A phenylalanine sits at the heart of this site on a bacterial WYL domain-containing protein. Its ring projects from a strand, among aliphatic and aromatic neighbors that offer a binder a broad, largely hydrophobic surface.

Target sequence: MPNLTSVERLSRFYEEDVNYFTLLKIDYKTNGTRAEIAKVTFAPIEFFDWDCLTIGALGWGQIQIANANVVKIVPKNSRKKWMLELCDTMLEFYPKEIGKIGERIEHFKNIRNVWEKKSD

The starting design is a 77-residue minibinder that meets this surface with a strand, a loop and two helices.

Starting sequence: SDDDDVLIALEGLKGIKKEDLKKAIKKAFEEYKEDWKEWFVREIGVPASDADEEVERVYKDILKAALELLDEADDDD

Binder Phe29, Trp36, Val58 and Ile62 gather around that phenylalanine, target Phe42. Each variant below is compared with the parent, the best design up to that point. All structures, and all verdicts on whether binding rises, falls or holds steady, come from computation rather than measurement.

## Variant 1: Leu10Asn

Leu10Asn, in the loop after the binder's strand, is predicted to bind better. Leucine rests against target Ile26, whereas asparagine only grazes it. Losing a hydrophobic contact does not explain a gain, though a small polar residue may suit the loop's shape or exposure. This variant becomes the parent.

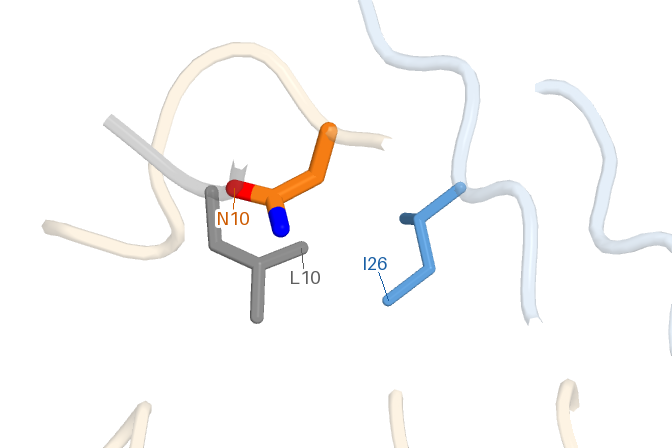
Leu10Asn beside target Ile26, with the old binder laid onto the new pose, the old side chain gray, the new one orange and the target blue. In every panel, a dashed line is a polar contact in that particular model; the discussion ignores those that don't recur across predictions.

## Variant 2: Leu21Met

With Leu21Met in the first helix, the design is predicted to bind more weakly. Methionine keeps leucine's contact with target Ile37 and also reaches Ile26. Farther along, however, binder Ala24 and Ala28 lose their contacts with target Val40 and Thr41, suggesting that the longer side chain changes how the helix sits. Leu21 stays.

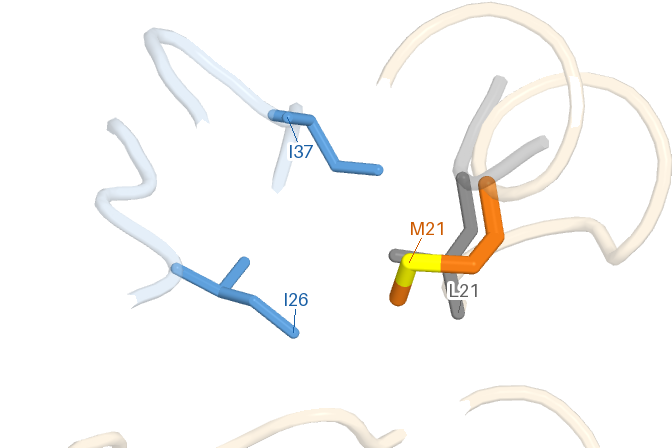
Leu21Met with target Ile26 and Ile37.

## Variant 3: Val6Ala + Asn10Arg

Val6Ala + Asn10Arg leaves predicted binding about the same. Before and after, binder strand position 6 only skims target Thr22, and loop position 10 only skims target Ile26. Such loose contacts may be why changes in size and charge are tolerated. Neither substitution is kept.

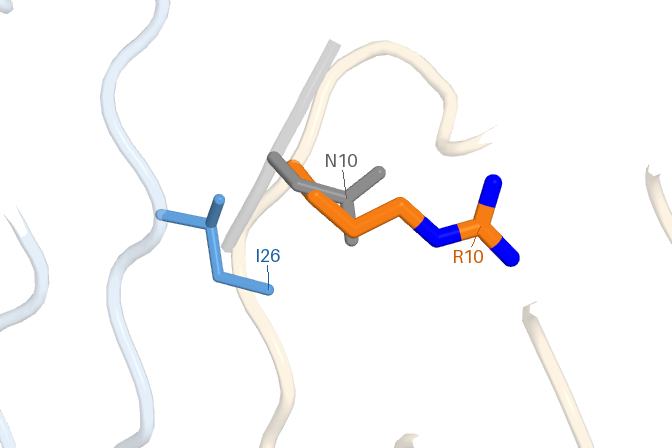
Asn10Arg near target Ile26.

## Variant 4: Ile8Val

Ile8Val shortens a side chain in the binder's strand and is predicted to bind about as well as the parent. Valine still meets target Leu24, and binder Asp5 gains a backbone hydrogen bond to target Thr22. Either beta-branched residue seems adequate here, and the parent keeps Ile8.

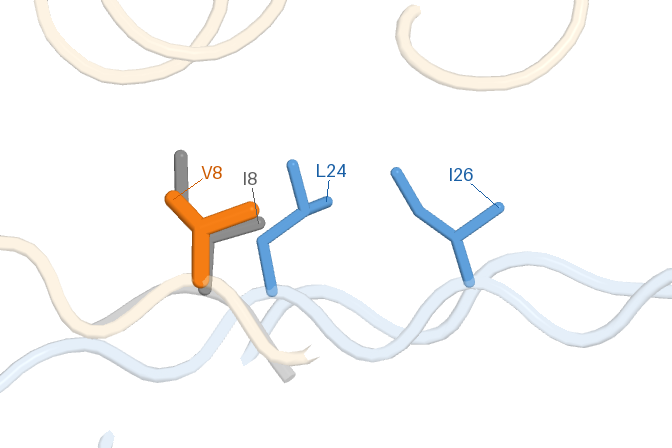
Ile8Val alongside target Leu24 and Ile26.

## Variant 5: Asp5Ser + Glu43Phe

The pair Asp5Ser + Glu43Phe is predicted to bind worse and is dropped. In the strand, serine loses the backbone hydrogen bond to target Thr22. Near the end of the first helix, Glu43 lies against target Ser78 and Arg79 and hydrogen-bonds to the latter's backbone, while phenylalanine retains only the Ser78 contact.

Nearby hydrogen bonds also disappear, from binder Trp39 to target Glu46 and from binder Arg42 to the backbone of target Pro75 and Asn77. Disruption of this polar network is a plausible cause, though the substitutions are not tested separately.

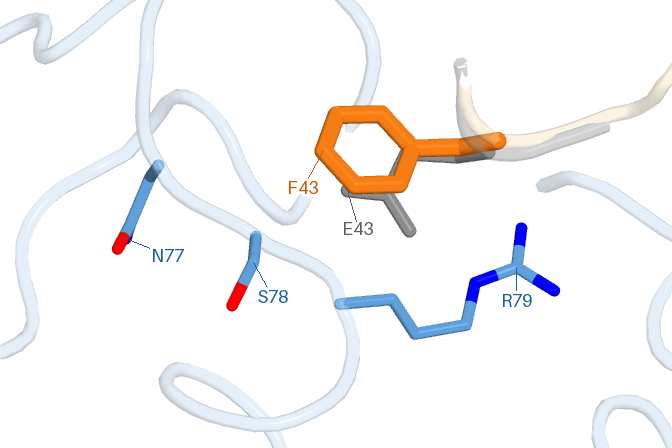
Glu43Phe with target Asn77, Ser78 and Arg79.

## Variant 6: Ala9Asp + Ile25Asn

Ala9Asp + Ile25Asn is predicted to bind more weakly. In the binder's strand, Ala9 pairs with the backbone of target Leu24 and touches Lys25, whereas aspartate makes a backbone hydrogen bond to target Tyr28. In the first helix, asparagine replaces isoleucine's snug fit against target Leu24 with glancing contacts. Disturbed strand pairing or a polar group on a hydrophobic patch could each be costly. The parent stands.

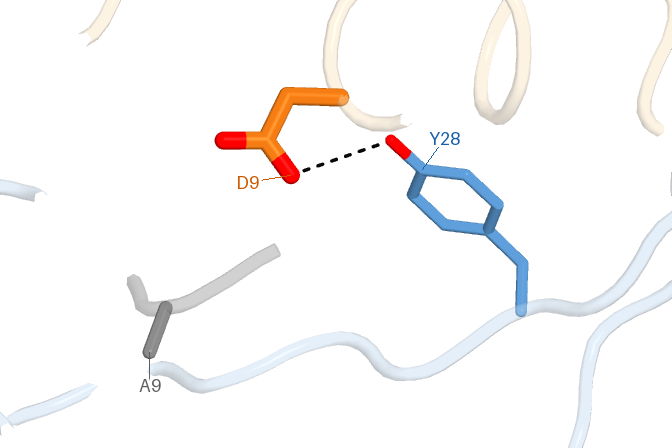
Ala9Asp and target Tyr28, with the old binder laid onto the new pose.

## Variant 7: Ala9Val + Ile25Tyr

At the same positions, Ala9Val + Ile25Tyr is also predicted to bind worse. Valine preserves the backbone pairing and the contact with target Lys25, adding Leu4. Tyrosine reaches target Phe42 as well as Leu24.

Although the binder's loop gains contacts too, its Ala24, Ala28 and Phe29 lose their hold on target Val40, Thr41 and Phe42, respectively. The added bulk may prop the helix away from the surface. Ala9 and Ile25 remain.

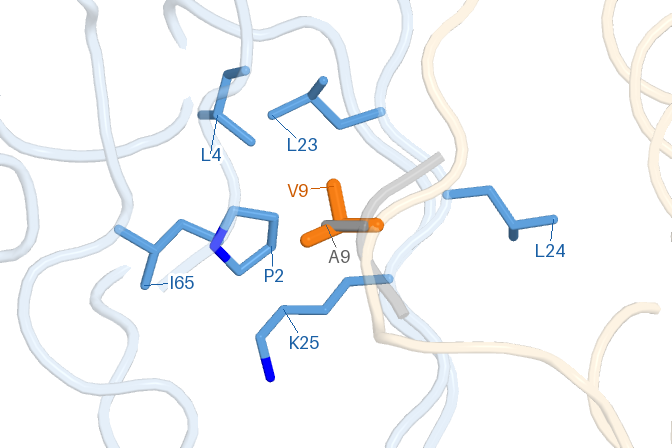
Ala9Val among target residues including Leu4, Leu23, Leu24 and Lys25.

## Variant 8: Phe29His

Predicted binding is essentially unchanged by Phe29His in the first helix. Phenylalanine presses against target Phe42, while the smaller, more polar histidine only brushes it. Despite its central location, this particular ring contact appears dispensable. The substitution is not carried forward.

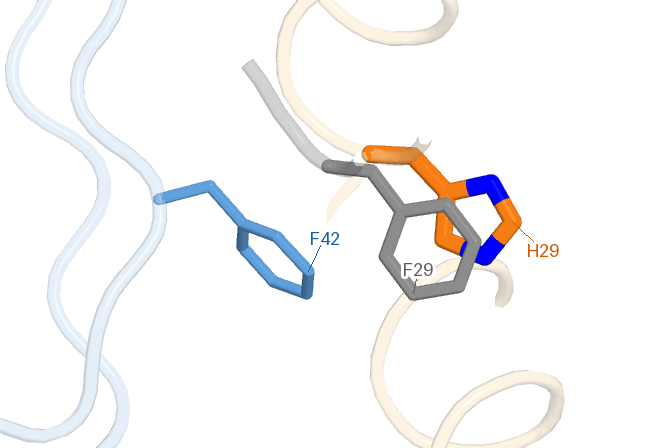
Phe29His next to target Phe42.

## Variant 9: Asp20Thr

Asp20Thr, also in the first helix, is predicted to bind much like the parent. Both side chains make only marginal contact with target Ile37, so the negative charge probably contributes little to the interface. Binder Leu21 loses its own contact with Ile37 at no evident cost. Asp20 is retained.

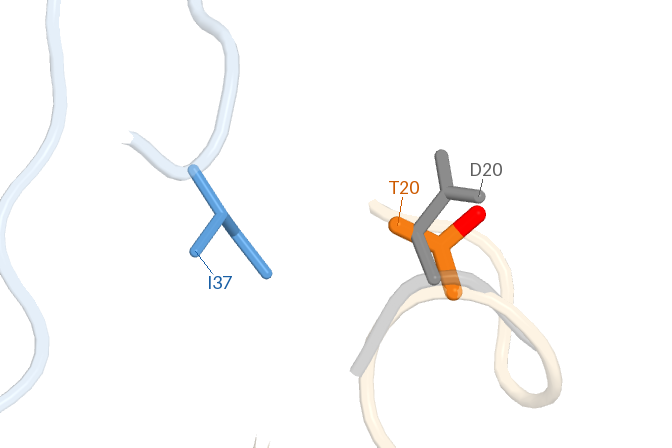
Asp20Thr near target Ile37.

## Variant 10: Ala66Leu

In the second helix, Ala66Leu gives a design predicted to bind more weakly. Leucine engages target Leu24 no more closely than alanine does, and binder Ala28 loses contact with target Thr41. The larger side chain may crowd the binder's own fold while adding nothing to the interface. Alanine stays.

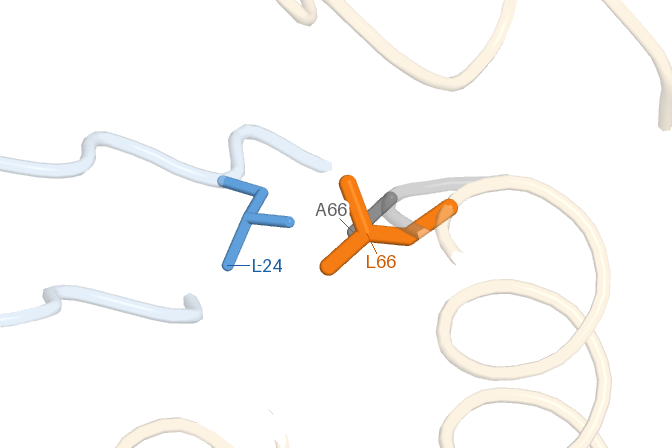
Ala66Leu with target Leu24.

## Variant 11: Asp4Glu + Val6Ile

Asp4Glu + Val6Ile lengthens two side chains in the binder's strand and is predicted to bind more tightly. Glutamate gives up aspartate's salt bridge with target Arg9 and lies loosely near target Phe13 and Tyr20. Isoleucine, like valine, hardly reaches target Thr22.

Elsewhere, binder Ile16 gains a contact with target Tyr28. That may help, but the local contacts do not explain the gain, and neither substitution can be credited alone. Both pass into the new parent.

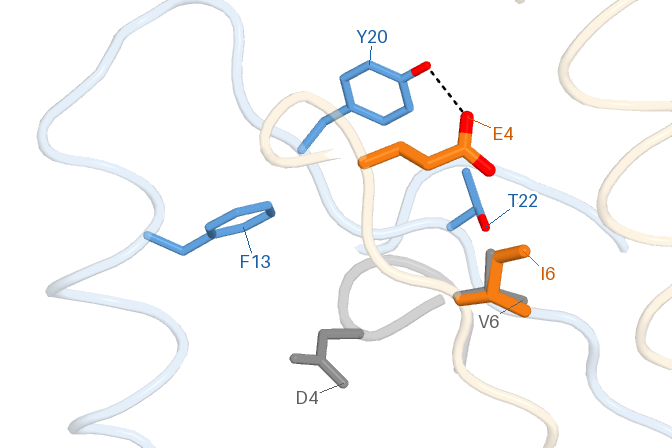
Asp4Glu + Val6Ile with target Phe13, Tyr20 and Thr22, the old binder laid onto the new pose.

## Variant 12: Leu13Val

The loop substitution Leu13Val is predicted to bind worse. Leucine lightly touches target Ile26 and Tyr28, and valine grazes only Ile26. So small a difference explains little, although branching close to the backbone might alter the loop's shape. The parent keeps Leu13.

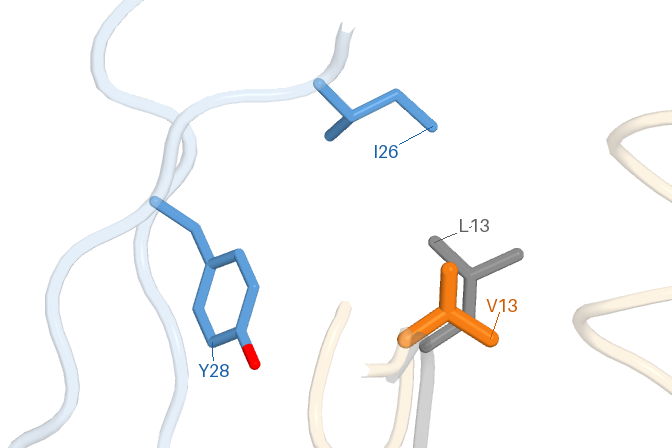
Leu13Val beside target Ile26 and Tyr28.

## Variant 13: Glu31Asp

With Glu31Asp in the first helix, predicted binding holds about steady. Glutamate forms a salt bridge with target Lys39, while the shorter aspartate finds no lasting partner on the target. The bridge may be worth little, as is common near solvent, or new contacts from binder Tyr32 to target Thr41 and Phe42 may compensate. Glu31 remains.

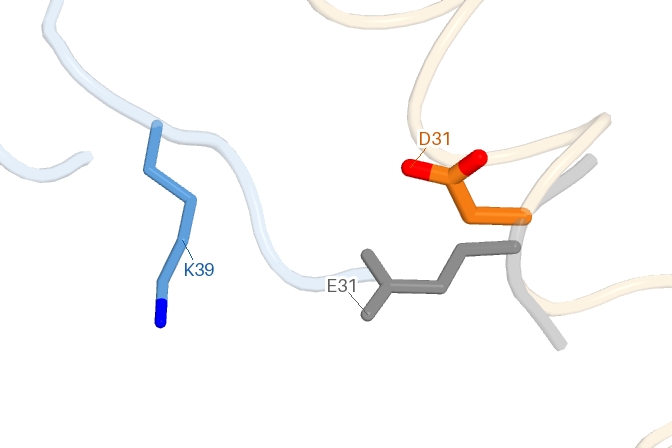
Glu31Asp and target Lys39.

## Variant 14: Glu4Gly + Leu7Tyr

Together, the strand substitutions Glu4Gly + Leu7Tyr yield a design predicted to bind more weakly. Leu7 only skims target Leu24, whereas tyrosine nestles against target Leu4, Phe21 and Leu23 and hydrogen-bonds to the backbone of Asn3. Its own backbone pairs with target Thr22 and Leu24.

Position 4 remains loosely engaged, while binder Glu11 and Trp39 lose packing against target Tyr28 and Glu46, respectively. Those losses, or glycine's flexibility, might outweigh the new contacts. Both substitutions are discarded.

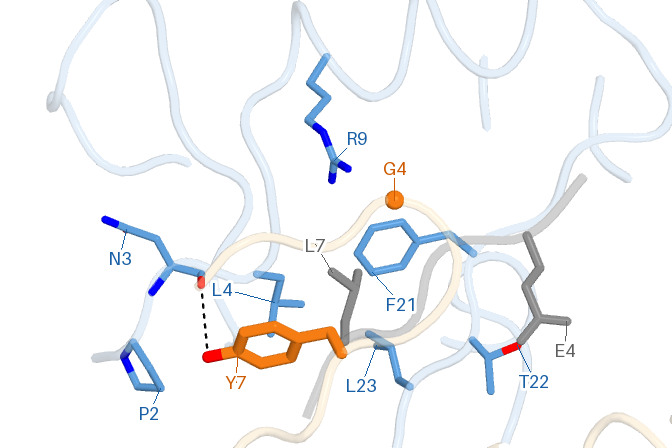
Glu4Gly + Leu7Tyr with target residues including Asn3, Leu4, Arg9, Phe21 and Leu23.

## Variant 15: Asp2Leu + Phe29Met

Asp2Leu + Phe29Met is predicted to bind on a par with the parent and is not adopted. Near the binder's N-terminus, leucine keeps the backbone hydrogen bond to target Asn19, adds backbone pairing with Tyr20 and leans on Phe13. In the helix, methionine takes over the contact with target Phe42. Like histidine earlier, it suggests that position 29 accepts varied side chains.

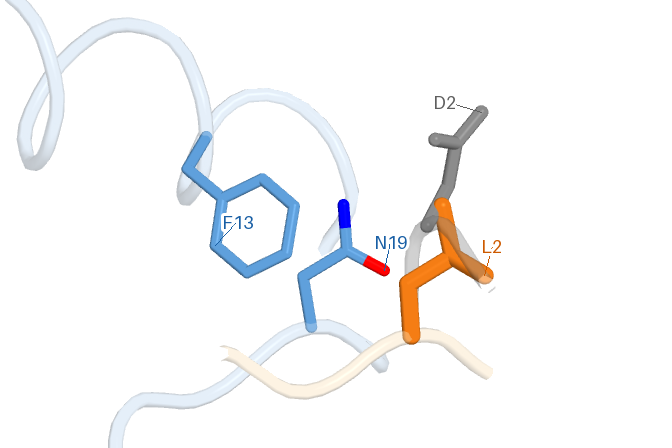
Asp2Leu near target Phe13 and Asn19.

## Variant 16: Asp3Phe

Asp3Phe, in the same N-terminal stretch, makes no clear difference to predicted binding. The new ring settles against target Tyr20, which aspartate scarcely reaches. Meanwhile, binder Arg57 loses its hydrogen bond to that tyrosine, and binder Asn10 loses contact with target Tyr28. Gains and losses may cancel, and Asp3 stays.

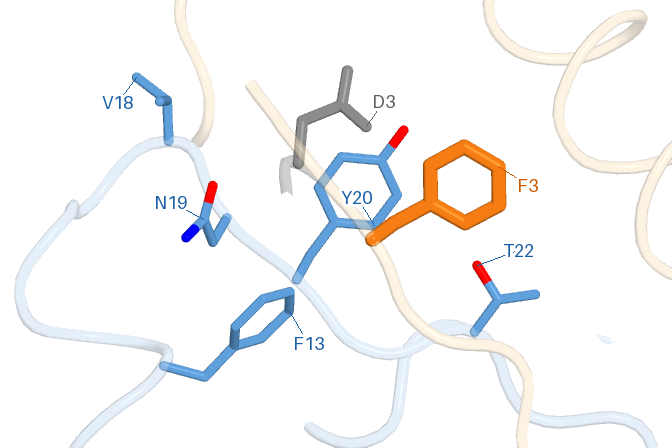
Asp3Phe with target Phe13, Val18, Asn19, Tyr20 and Thr22.

## Variant 17: Leu7Gln + Arg42Leu

Leu7Gln + Arg42Leu is predicted to bind far worse. In the strand, glutamine engages more than leucine does, touching target Leu4 and Phe21 and pairing through its backbone with Thr22 and Leu24. In the first helix, leucine cannot replace arginine's hydrogen bonds to the backbone of target Pro75 and Asn77, and it makes no stable target contact.

The hydrogen bond from binder Trp39 to target Glu46 also goes, as do contacts from binder Asn10 and Ile16 to target Tyr28. The resemblance to variant 5 implicates the polar network, but both variants that replace Leu7 also fare worse, so the blame cannot be assigned to Arg42Leu alone. The parent is retained.

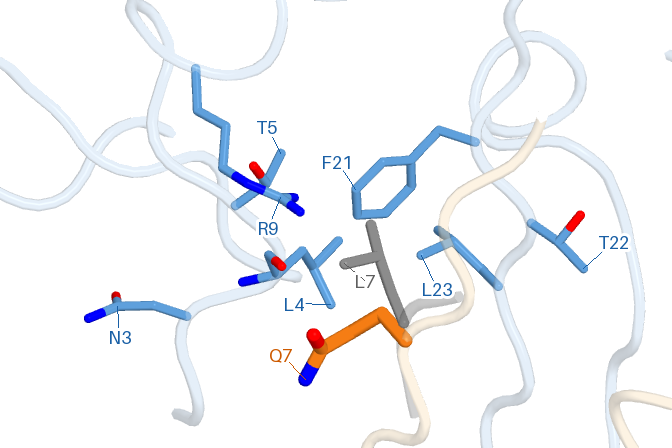
Leu7Gln among target residues including Leu4, Phe21, Thr22 and Leu23.

## The resulting design

The best design overall is variant 11, carrying Asp4Glu + Val6Ile + Leu10Asn. It is predicted to bind better than the starting design, and its interface is modelled with confidence.

Final sequence: SDDEDILIANEGLKGIKKEDLKKAIKKAFEEYKEDWKEWFVREIGVPASDADEEVERVYKDILKAALELLDEADDDD

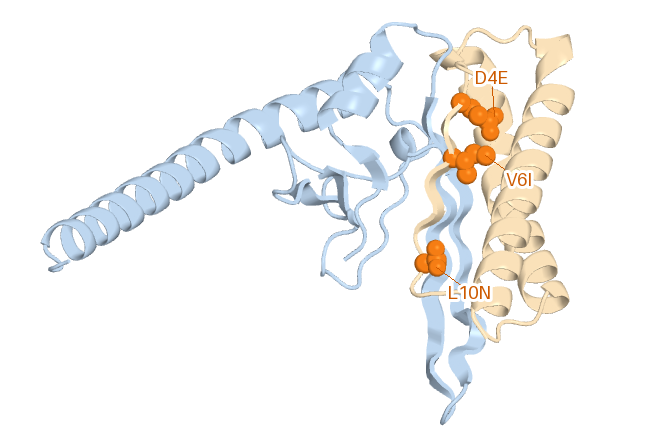
The whole final complex, with the target pale blue, the binder pale orange and the side chains from Asp4Glu + Val6Ile + Leu10Asn as orange spheres.

## What this target wants

The predictions favor a helix laid closely along the target's hydrophobic strands. Binder Trp36 covers target Thr22 and Phe42 through Pro44, while binder Trp39 meets target Tyr20, Pro44, Glu46 and Phe47. Each tryptophan supplies both a broad ring and a hydrogen bond, though neither is substituted, so their importance is inferred from the structure. Aliphatic side chains fill out the interface, with binder Ile16 and Leu21 at target Ile37, and binder Ile25 and Ile62 at target Leu24. The binder's small Ala24 and Ala28 fit close to target Val40.

At the helix's end, the favored residues are Arg42 and Glu43, which hydrogen-bond to the target's backbone between Pro75 and Arg79. The predictions also prefer polar asparagine to leucine at binder position 10, leucine to valine at 13, and Glu4 with Ile6 as a pair. Binder positions 3, 8, 20, 29 and 31 tolerate the substitutions tried.

The predictions argue against methionine at binder position 21 and extra bulk at 66. On the less direct evidence of paired substitutions, they also discourage hydrophobic replacements at 42 and 43, and polar or larger residues at 9 and 25. Several variants gain local contacts yet are predicted to bind worse, so a new contact is best judged by whether the helix stays seated and its hydrogen bonds survive.